The target is a PIN domain-containing protein.

Target sequence: MSDELILIDSNLLTYVFDEGEPEKRKICNELVADCWKRKRDIAVSVQNLSEFYVVVTKKISNPIPTKVAKDFIEHIIDFKGWHVLNYNAQTIKSAIGISTKHGIHYWDALLAANMKENNVFSIYTENEKDFKKIPWLKTINPWFL

Starting minibinder sequence: MSPESLEKAADLFLLMIEAYLSGDEELFEEAEELLDEYGGDEELSEAVRSFRKMFEDMKEDKQ

Backbone model:
């Protein structure tokens, strides 16, 4: 099992269920599987899970039932192969600092702050432009793997 | 969890997602067979309980 955690951004997780984006869905499904097959643990934040729920039940082309989304989220929370990252009030202070220092959107800064507090320094994301501004963060865009 | 068990869990997850989105009865049957097989595995039993619930809700949605 890999000693290094990598976080999967909310958008990549939502593509798993997105019938409207079949090429991205295939990449993201294999990304999740390849992380396990290379013995790398997968991290997601509580922010990622919240965003995932709203997107897959409301916003994607063919929304899934809330029951299926709930089952998937409970799997992530309960299964040892997933590492769920929590944040608190201090994380918000850090996020504001990151956002202003690097000129990135607050929600991306909050995710980065959450990752740093948990010693997670790698992220799979299609939003590489903002995350690359953070010098201590390794940003991997899966469309170019 | 062992690398072999993680790979089995990943493969079952992918199969369940594909069965769900395609609506393919044959893939649902294959996923159910793996759920049954893996349900007897000590390392996989927790994952299988989680996957079984999700699998049944997915089947219900596609009926």
């Amino acid at each position: 099992m890999s000693d290094e955690l990598i976080l999967i951004d909310s958008n990549l997780l939502t593509y798993v269920f997105d019938e409207g984006e079949p090429e991205k869905r295939k990449i993201c499904n294999e990304l999740v599987a390849d992380c396990w097959k290379r013995k790398r643990d997968i991290a997601v934040s509580v922010q990622n899970l919240s965003e995932f729920y709203v997107v897959v039940t409301k916003k994607i082309s063919n929304p899934i039932p809330t029951k299926v989304a709930k089952d998937f989220i409970e799997h992530i929370i309960d299964f040892k192969g997933w590492h769920v990252l929590n944040y608190n009030a201090q994380t918000i202070k850090s996020a504001i600092g990151i956002s202003t220092k690097h000129g990135i959107h607050y929600w991306d800064a909050l995710l980065a702050a959450n990752m740093k507090e948990n010693n997670v320094f790698s992220i799979y994301t299609e939003n590489e432009k903002d995350f690359k501004k953070i010098p201590w963060l390794k940003t991997i865009n899966p469309w170019f793997l | 969890m062992s690398p072999e068990s993680l790979e089995k869990a990943a493969d079952l997850f992918l199969l369940m997602i594909e069965a769900y989105l395609s609506g393919d009865e044959e893939l649902f049957e294959e996923a159910e067979e793996l759920l049954d097989e893996y349900g007897g595995d000590e390392e996989l039993s927790e994952a299988v309980r989680s996957f079984r619930k999700m699998f049944e809700d997915m089947k219900e949605d596609k009926q």

All structures and binding changes here are computed by a model that assesses predicted interfaces, and none is measured.

The binder mutant Phe13Ile/Leu14Asn/Leu21Arg/Phe51Tyr has much lower predicted affinity than the starting design. The model cannot place it reliably, so its new contacts are unknown. Originally, Phe13 lies against target Val32, Trp36 and Phe72, Leu14 against target Asn29 and Ala33, Leu21 against target Glu19 and Arg25, and Phe51 against target His75. Shrinking or polarizing several of these side chains may weaken the nonpolar face.

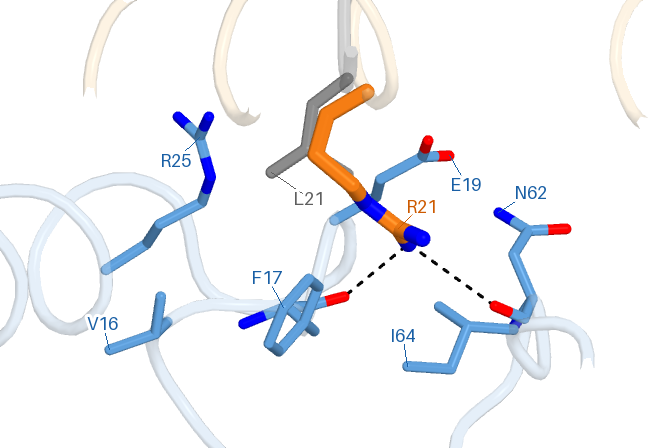
Leu21Arg near target Phe17, Glu19 and Arg25, with the old side chain gray, the new one orange and target residues blue. In every panel, a dashed line is a polar contact in that particular model; some don't hold up in repeat predictions, and the text doesn't count them.

With Ala10Leu/Met54Ile, predicted affinity decreases sharply, and no dependable pose emerges. Binder Ala10 sits against target Ala33 and Trp36, where leucine may lack room. Binder Met54 reaches target Asp71 and Phe72, which the shorter, branched isoleucine may do less well.

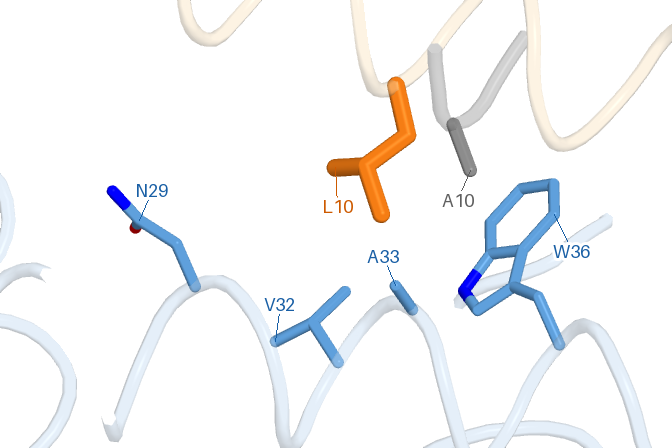
Ala10Leu near target Val32, Ala33 and Trp36.

Ala10Val/Leu21Lys/Ser50Asn/Asp57Tyr is far less likely to bind, by the model, which leaves its placement uncertain. The swaps again enlarge binder position 10 and charge position 21. They also replace Ser50, which hydrogen-bonds to target His75, and Asp57, which forms a salt bridge with target Lys67.

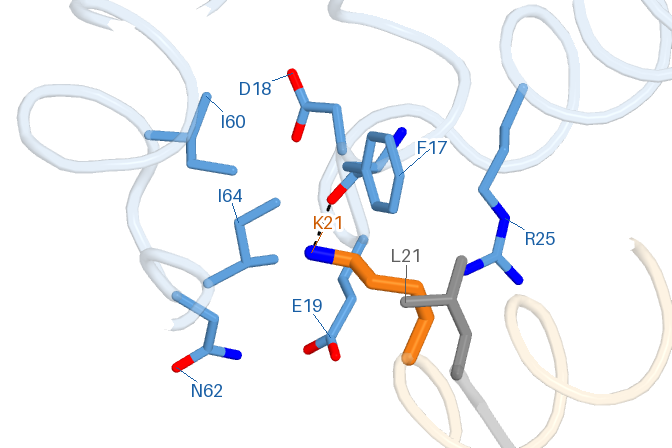
Leu21Lys near target Phe17, Glu19 and Arg25.

Predicted affinity is also much lower for Glu18Leu/Ser50Ala/Asp57Arg, again without a trustworthy pose. Binder Glu18 has no stable target contact to lose at this stage. Alanine cannot make the Ser50 hydrogen bond, and arginine at 57 could be repelled by target Lys67, despite suiting target Asp71.

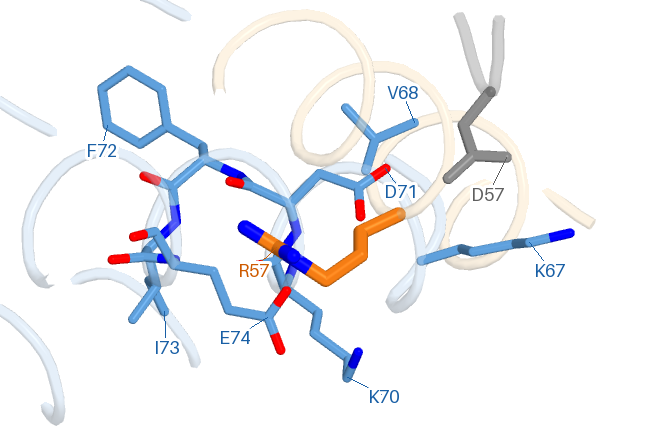
Asp57Arg, laid onto the earlier design's pose, near target Lys67, Lys70 and Asp71.

Pro3Gln/Leu6Tyr/Phe13Met increases predicted affinity and becomes the best design so far. Binder Pro3 rests on target Lys39, whereas Gln3 hydrogen-bonds to the backbone of target Lys37. Leu6 only grazes target Trp36, but the larger Tyr6 lies against target Lys37, Arg38 and Phe79. Met13 keeps target Trp36 and Phe72 while exchanging Val32 for His75. The pose shifts: binder Ile17 reaches target Phe72, and binder Met1 and Ala9 leave target Phe79. The tyrosine's broad ring and the methionine's flexibility may both help, but no swap is isolated.

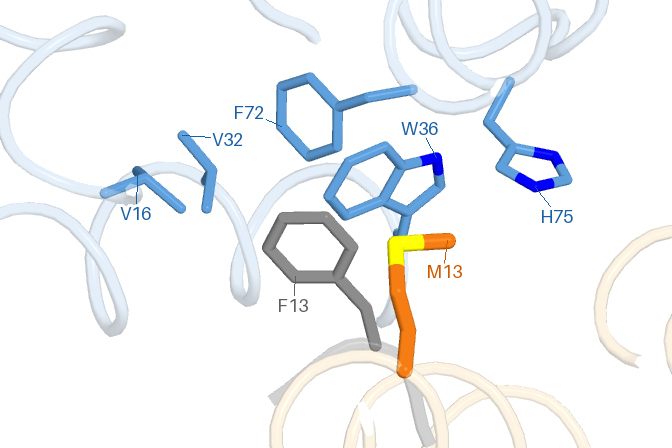
Phe13Met near target Val32, Trp36, Phe72 and His75.

Adding Glu7Asp/Asp57His raises predicted affinity further, and both swaps are carried forward. Binder Asp7 touches target Lys37 just as Glu7 does. His57 retains contact with target Lys67 and hydrogen-bonds to target Asp71, plausibly relieving the repulsion between that aspartate and binder Asp57. Nearby, binder Lys53 gains a salt bridge to target Glu74, while binder Glu60 loses its bridge to target Lys67.

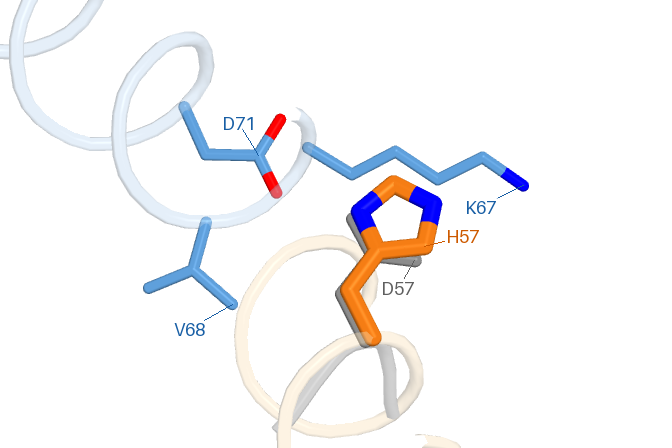
Asp57His near target Lys67, Val68 and Asp71.

Against this new best design so far, Tyr6Gln/Asp7Glu/Ile17Glu/Phe51Tyr shows a large decrease in predicted affinity. Binder Gln6 only brushes target Trp36 and Arg38, and Glu7 loses target Lys37. Where Ile17 meets target Phe17 and Phe72, Glu17 makes only glancing contacts, and a charge probably suits this aromatic patch poorly. Binder Tyr51 keeps the contact with target His75.

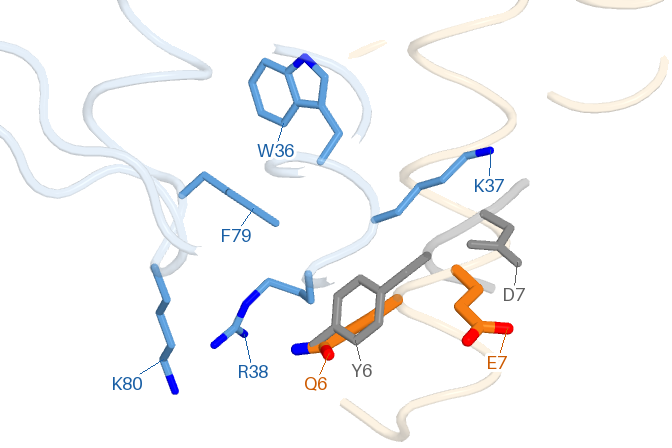
Tyr6Gln and Asp7Glu near target Trp36, Lys37, Arg38 and Phe79.

Glu25Lys/Gly39Ala/Ser50Met/Phe51Leu is more likely to bind, by the model, and takes over as the best design so far. Binder Met50 trades the serine's hydrogen bond to target His75 for packing against the ring, while Leu51 gives up the phenylalanine's contact with it. Binder Ile17 loses target Phe72. Positions 25 and 39, in the binder's second helix, make no lasting target contact before or after. Alanine may steady that helix, but the contacts do not clearly explain the gain.

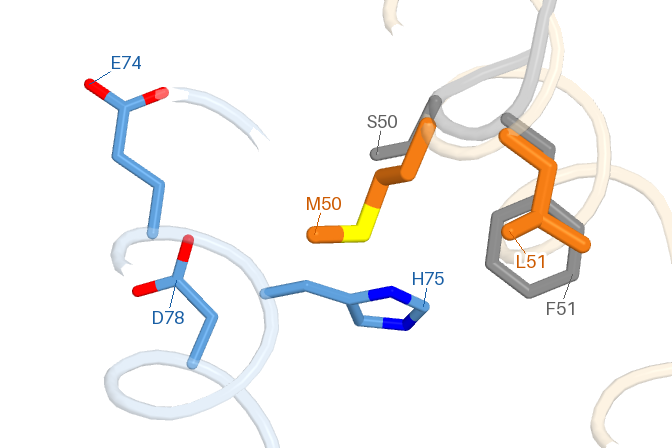
Ser50Met and Phe51Leu near target Glu74, His75 and Asp78.

For Gln3Lys/Met13His/Met50Ser, predicted affinity is lower. Binder Lys3 loses the hydrogen bond to the backbone of target Lys37. His13 still meets target Trp36 and Phe72 but no longer His75, and is more polar than methionine. Ser50 restores the hydrogen bond to target His75, which does not rescue the combination.

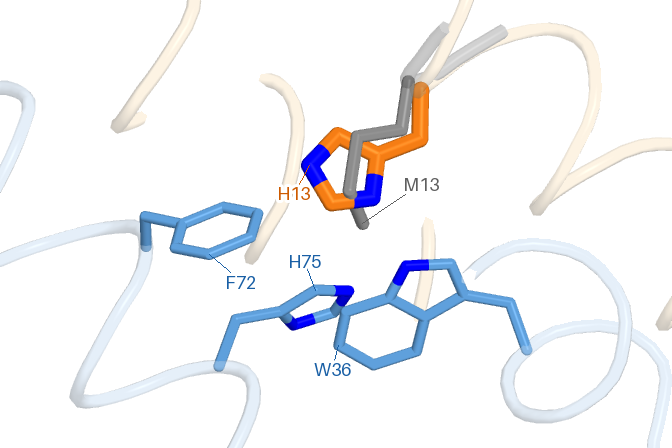
Met13His near target Trp36, Phe72 and His75.

Glu29Ala/Asp36Asn leaves predicted affinity essentially unchanged and is not kept. Both swaps remove negative charge from the binder's second helix, and neither old nor new side chains engage the target consistently, which fits the neutral result.

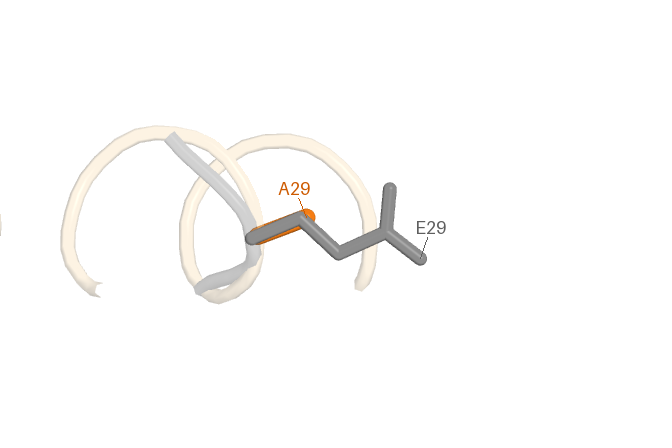
Glu29Ala, with no target residue close enough to be drawn.

Predicted affinity falls steeply with Gln3Leu/Leu14Pro/Leu21Phe. Binder Leu3 touches target Lys39 in place of the hydrogen bond to Lys37. Pro14 meets target Ala33 and makes a backbone hydrogen bond to target Asn29, the leucine's former packing partner, but proline probably strains the first helix. Phe21 adds target Glu19 to the leucine's Phe17 and Arg25 contacts. Meanwhile, binder Asp7 and Asp11 lose target Lys37 and Tyr6 loses target Phe79, suggesting a loosened start to that helix.

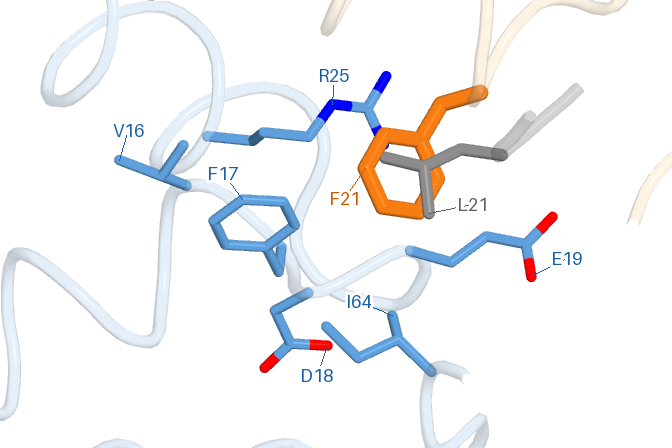
Leu21Phe near target Phe17, Glu19 and Arg25.

Ala9Arg/Gly40Lys is about as likely to bind as the best design so far, by the model, and is set aside. Unlike the alanine, binder Arg9 reaches the target, hydrogen-bonding to His75 and lying against Phe79. Position 40 stays out of contact. Binder Ile17 and Met50 also gain contacts, so a richer interface need not mean higher predicted affinity.

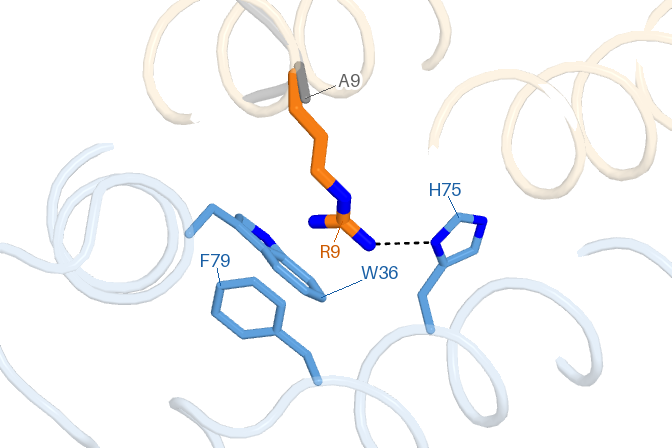
Ala9Arg near target Trp36, His75 and Phe79.

Ala10His/Asp11Gln/Met50Phe/Asp61Glu has markedly lower predicted affinity. Binder His10 keeps target Trp36 but loses Lys37, and neutral Gln11 forfeits the salt bridge to that lysine. Phe50 only skims target His75, while Glu61 preserves the contact with target Pro65. Binder Gln3 and Tyr6 also lose target Lys37, consistent with extra bulk at position 10 displacing the helix.

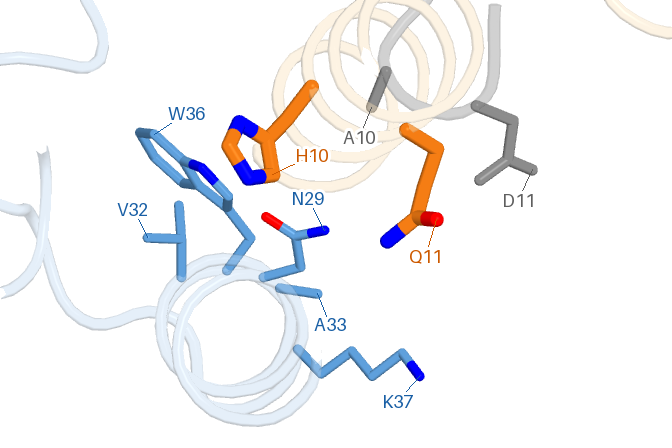
Ala10His and Asp11Gln near target Ala33, Trp36 and Lys37.

By the model, Asp11Trp/Leu14Thr/Ile17Trp/His57Tyr is much less likely to bind, and its pose is unresolved. The swaps remove the binder's salt bridge to target Lys37, shorten the side chain facing target Asn29, put a bulky ring beside target Phe17 and replace the hydrogen-bond partner of target Asp71. Any of these could contribute.

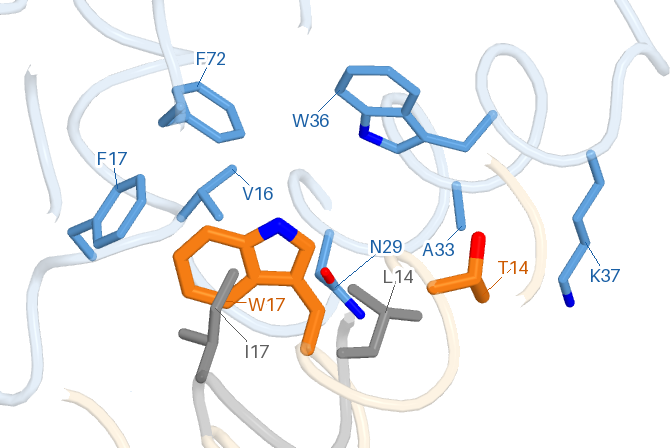
Ile17Trp and Leu14Thr near target Phe17, Asn29, Ala33 and Phe72.

A large drop in predicted affinity also accompanies Asp11Glu/Leu21Asn/Met58Arg/Glu60Ala, for which no reliable complex is obtained. Binder Glu11 retains its charge, and Glu60 has only marginal contact with target Lys67 to lose. The likelier culprits are polar replacements for Leu21, beside target Phe17 and Arg25, and Met58, against target Val68.

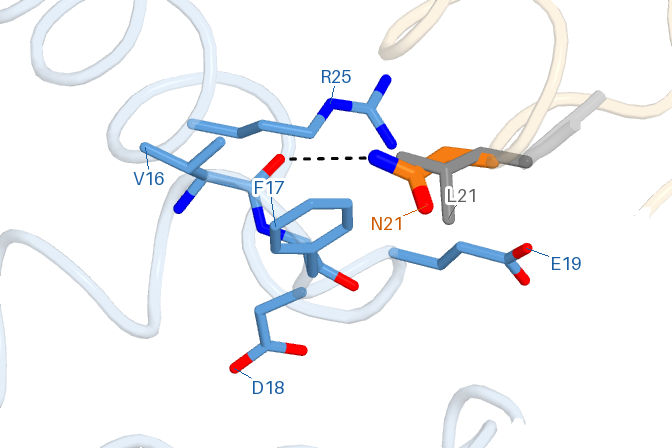
Leu21Asn near target Val16, Phe17 and Arg25.

With Ile17Asp/Leu21Trp/Met54Asn, predicted affinity is far lower. Binder Asp17 loses target Phe17 and scarcely reaches target Arg25. Trp21 also leaves Phe17, spreading across target Asp18, Glu19, Pro22 and Arg25. Asn54 hydrogen-bonds to target Asp71 and touches His75 but loses Phe72, as does binder Met13. The new contacts apparently cannot replace nonpolar cover over the two phenylalanines.

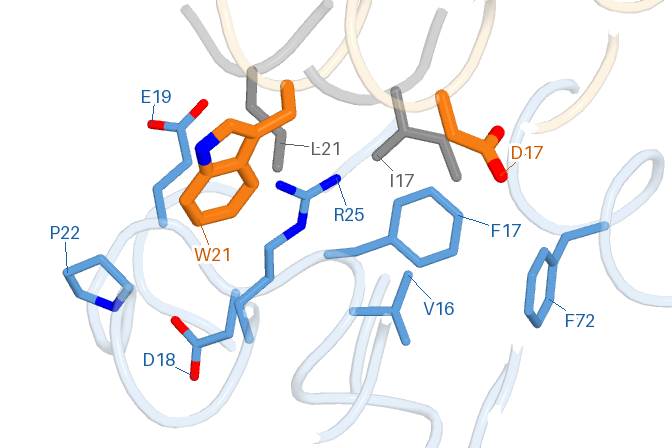
Leu21Trp and Ile17Asp near target Phe17, Glu19, Pro22, Arg25 and Phe72.

Glu18Asp/Glu29Ala/Glu42Pro makes no appreciable difference to predicted affinity and is not adopted. Binder Asp18 preserves the salt bridge that Glu18 now forms with target Arg25, so either acid appears to serve. Positions 29 and 42 remain without persistent target contacts.

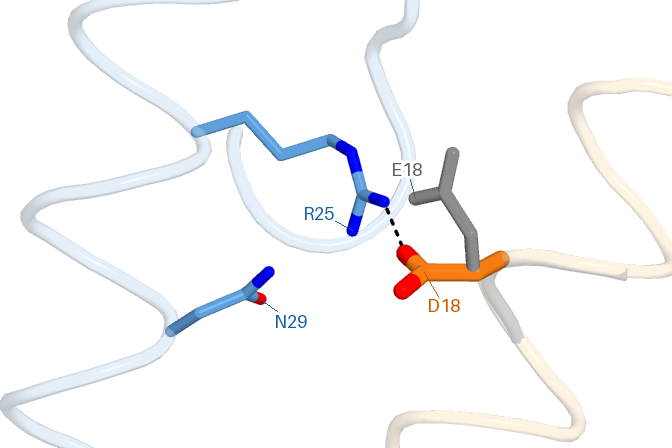
Glu18Asp near target Arg25 and Asn29.

The best design overall is Pro3Gln/Leu6Tyr/Glu7Asp/Phe13Met/Glu25Lys/Gly39Ala/Ser50Met/Phe51Leu/Asp57His. Its predicted affinity is much higher than that of the starting design, and its interface is modelled with confidence.

Final sequence: MSQESYDKAADLMLLMIEAYLSGDKELFEEAEELLDEYAGDEELSEAVRMLRKMFEHMKEDKQ

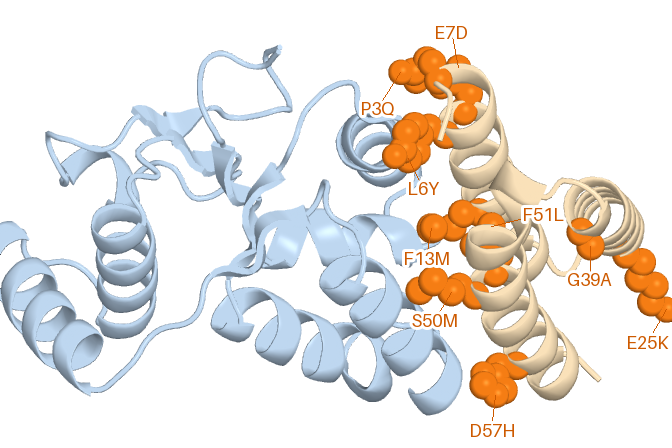
The whole final complex, with the target pale blue, the binder pale orange and side chains that differ from the start as orange spheres.

The predictions favor a binder whose first and third helices cover the target's Phe17, Trp36, Val68, Phe72 and His75 with moderately sized nonpolar side chains. In the binder, these are Met13, Ile17, Leu21, Met50, Met54 and Met58, alongside Leu14 at target Asn29, Tyr20 at target Ile64 and Pro65, and a small Ala10 against target Trp36. Around them, the favored design has a hydrogen-bonding Gln3, an aromatic Tyr6 and acidic Asp7 and Asp11 at target Lys37, plus an acid at position 18 for target Arg25. Target Asp71 is paired with binder Lys53 and His57, the latter preferred to a facing acid.

The predictions disfavor larger residues at binder position 10, proline at 14, polar or charged residues at 14, 17, 21, 54 and 58, and large aromatic rings at 17 and 21. Swaps at binder positions 9, 29, 36, 40 and 42 offer little predicted benefit. Because every mutant combines swaps, these preferences are inferences from groups of changes rather than isolated effects.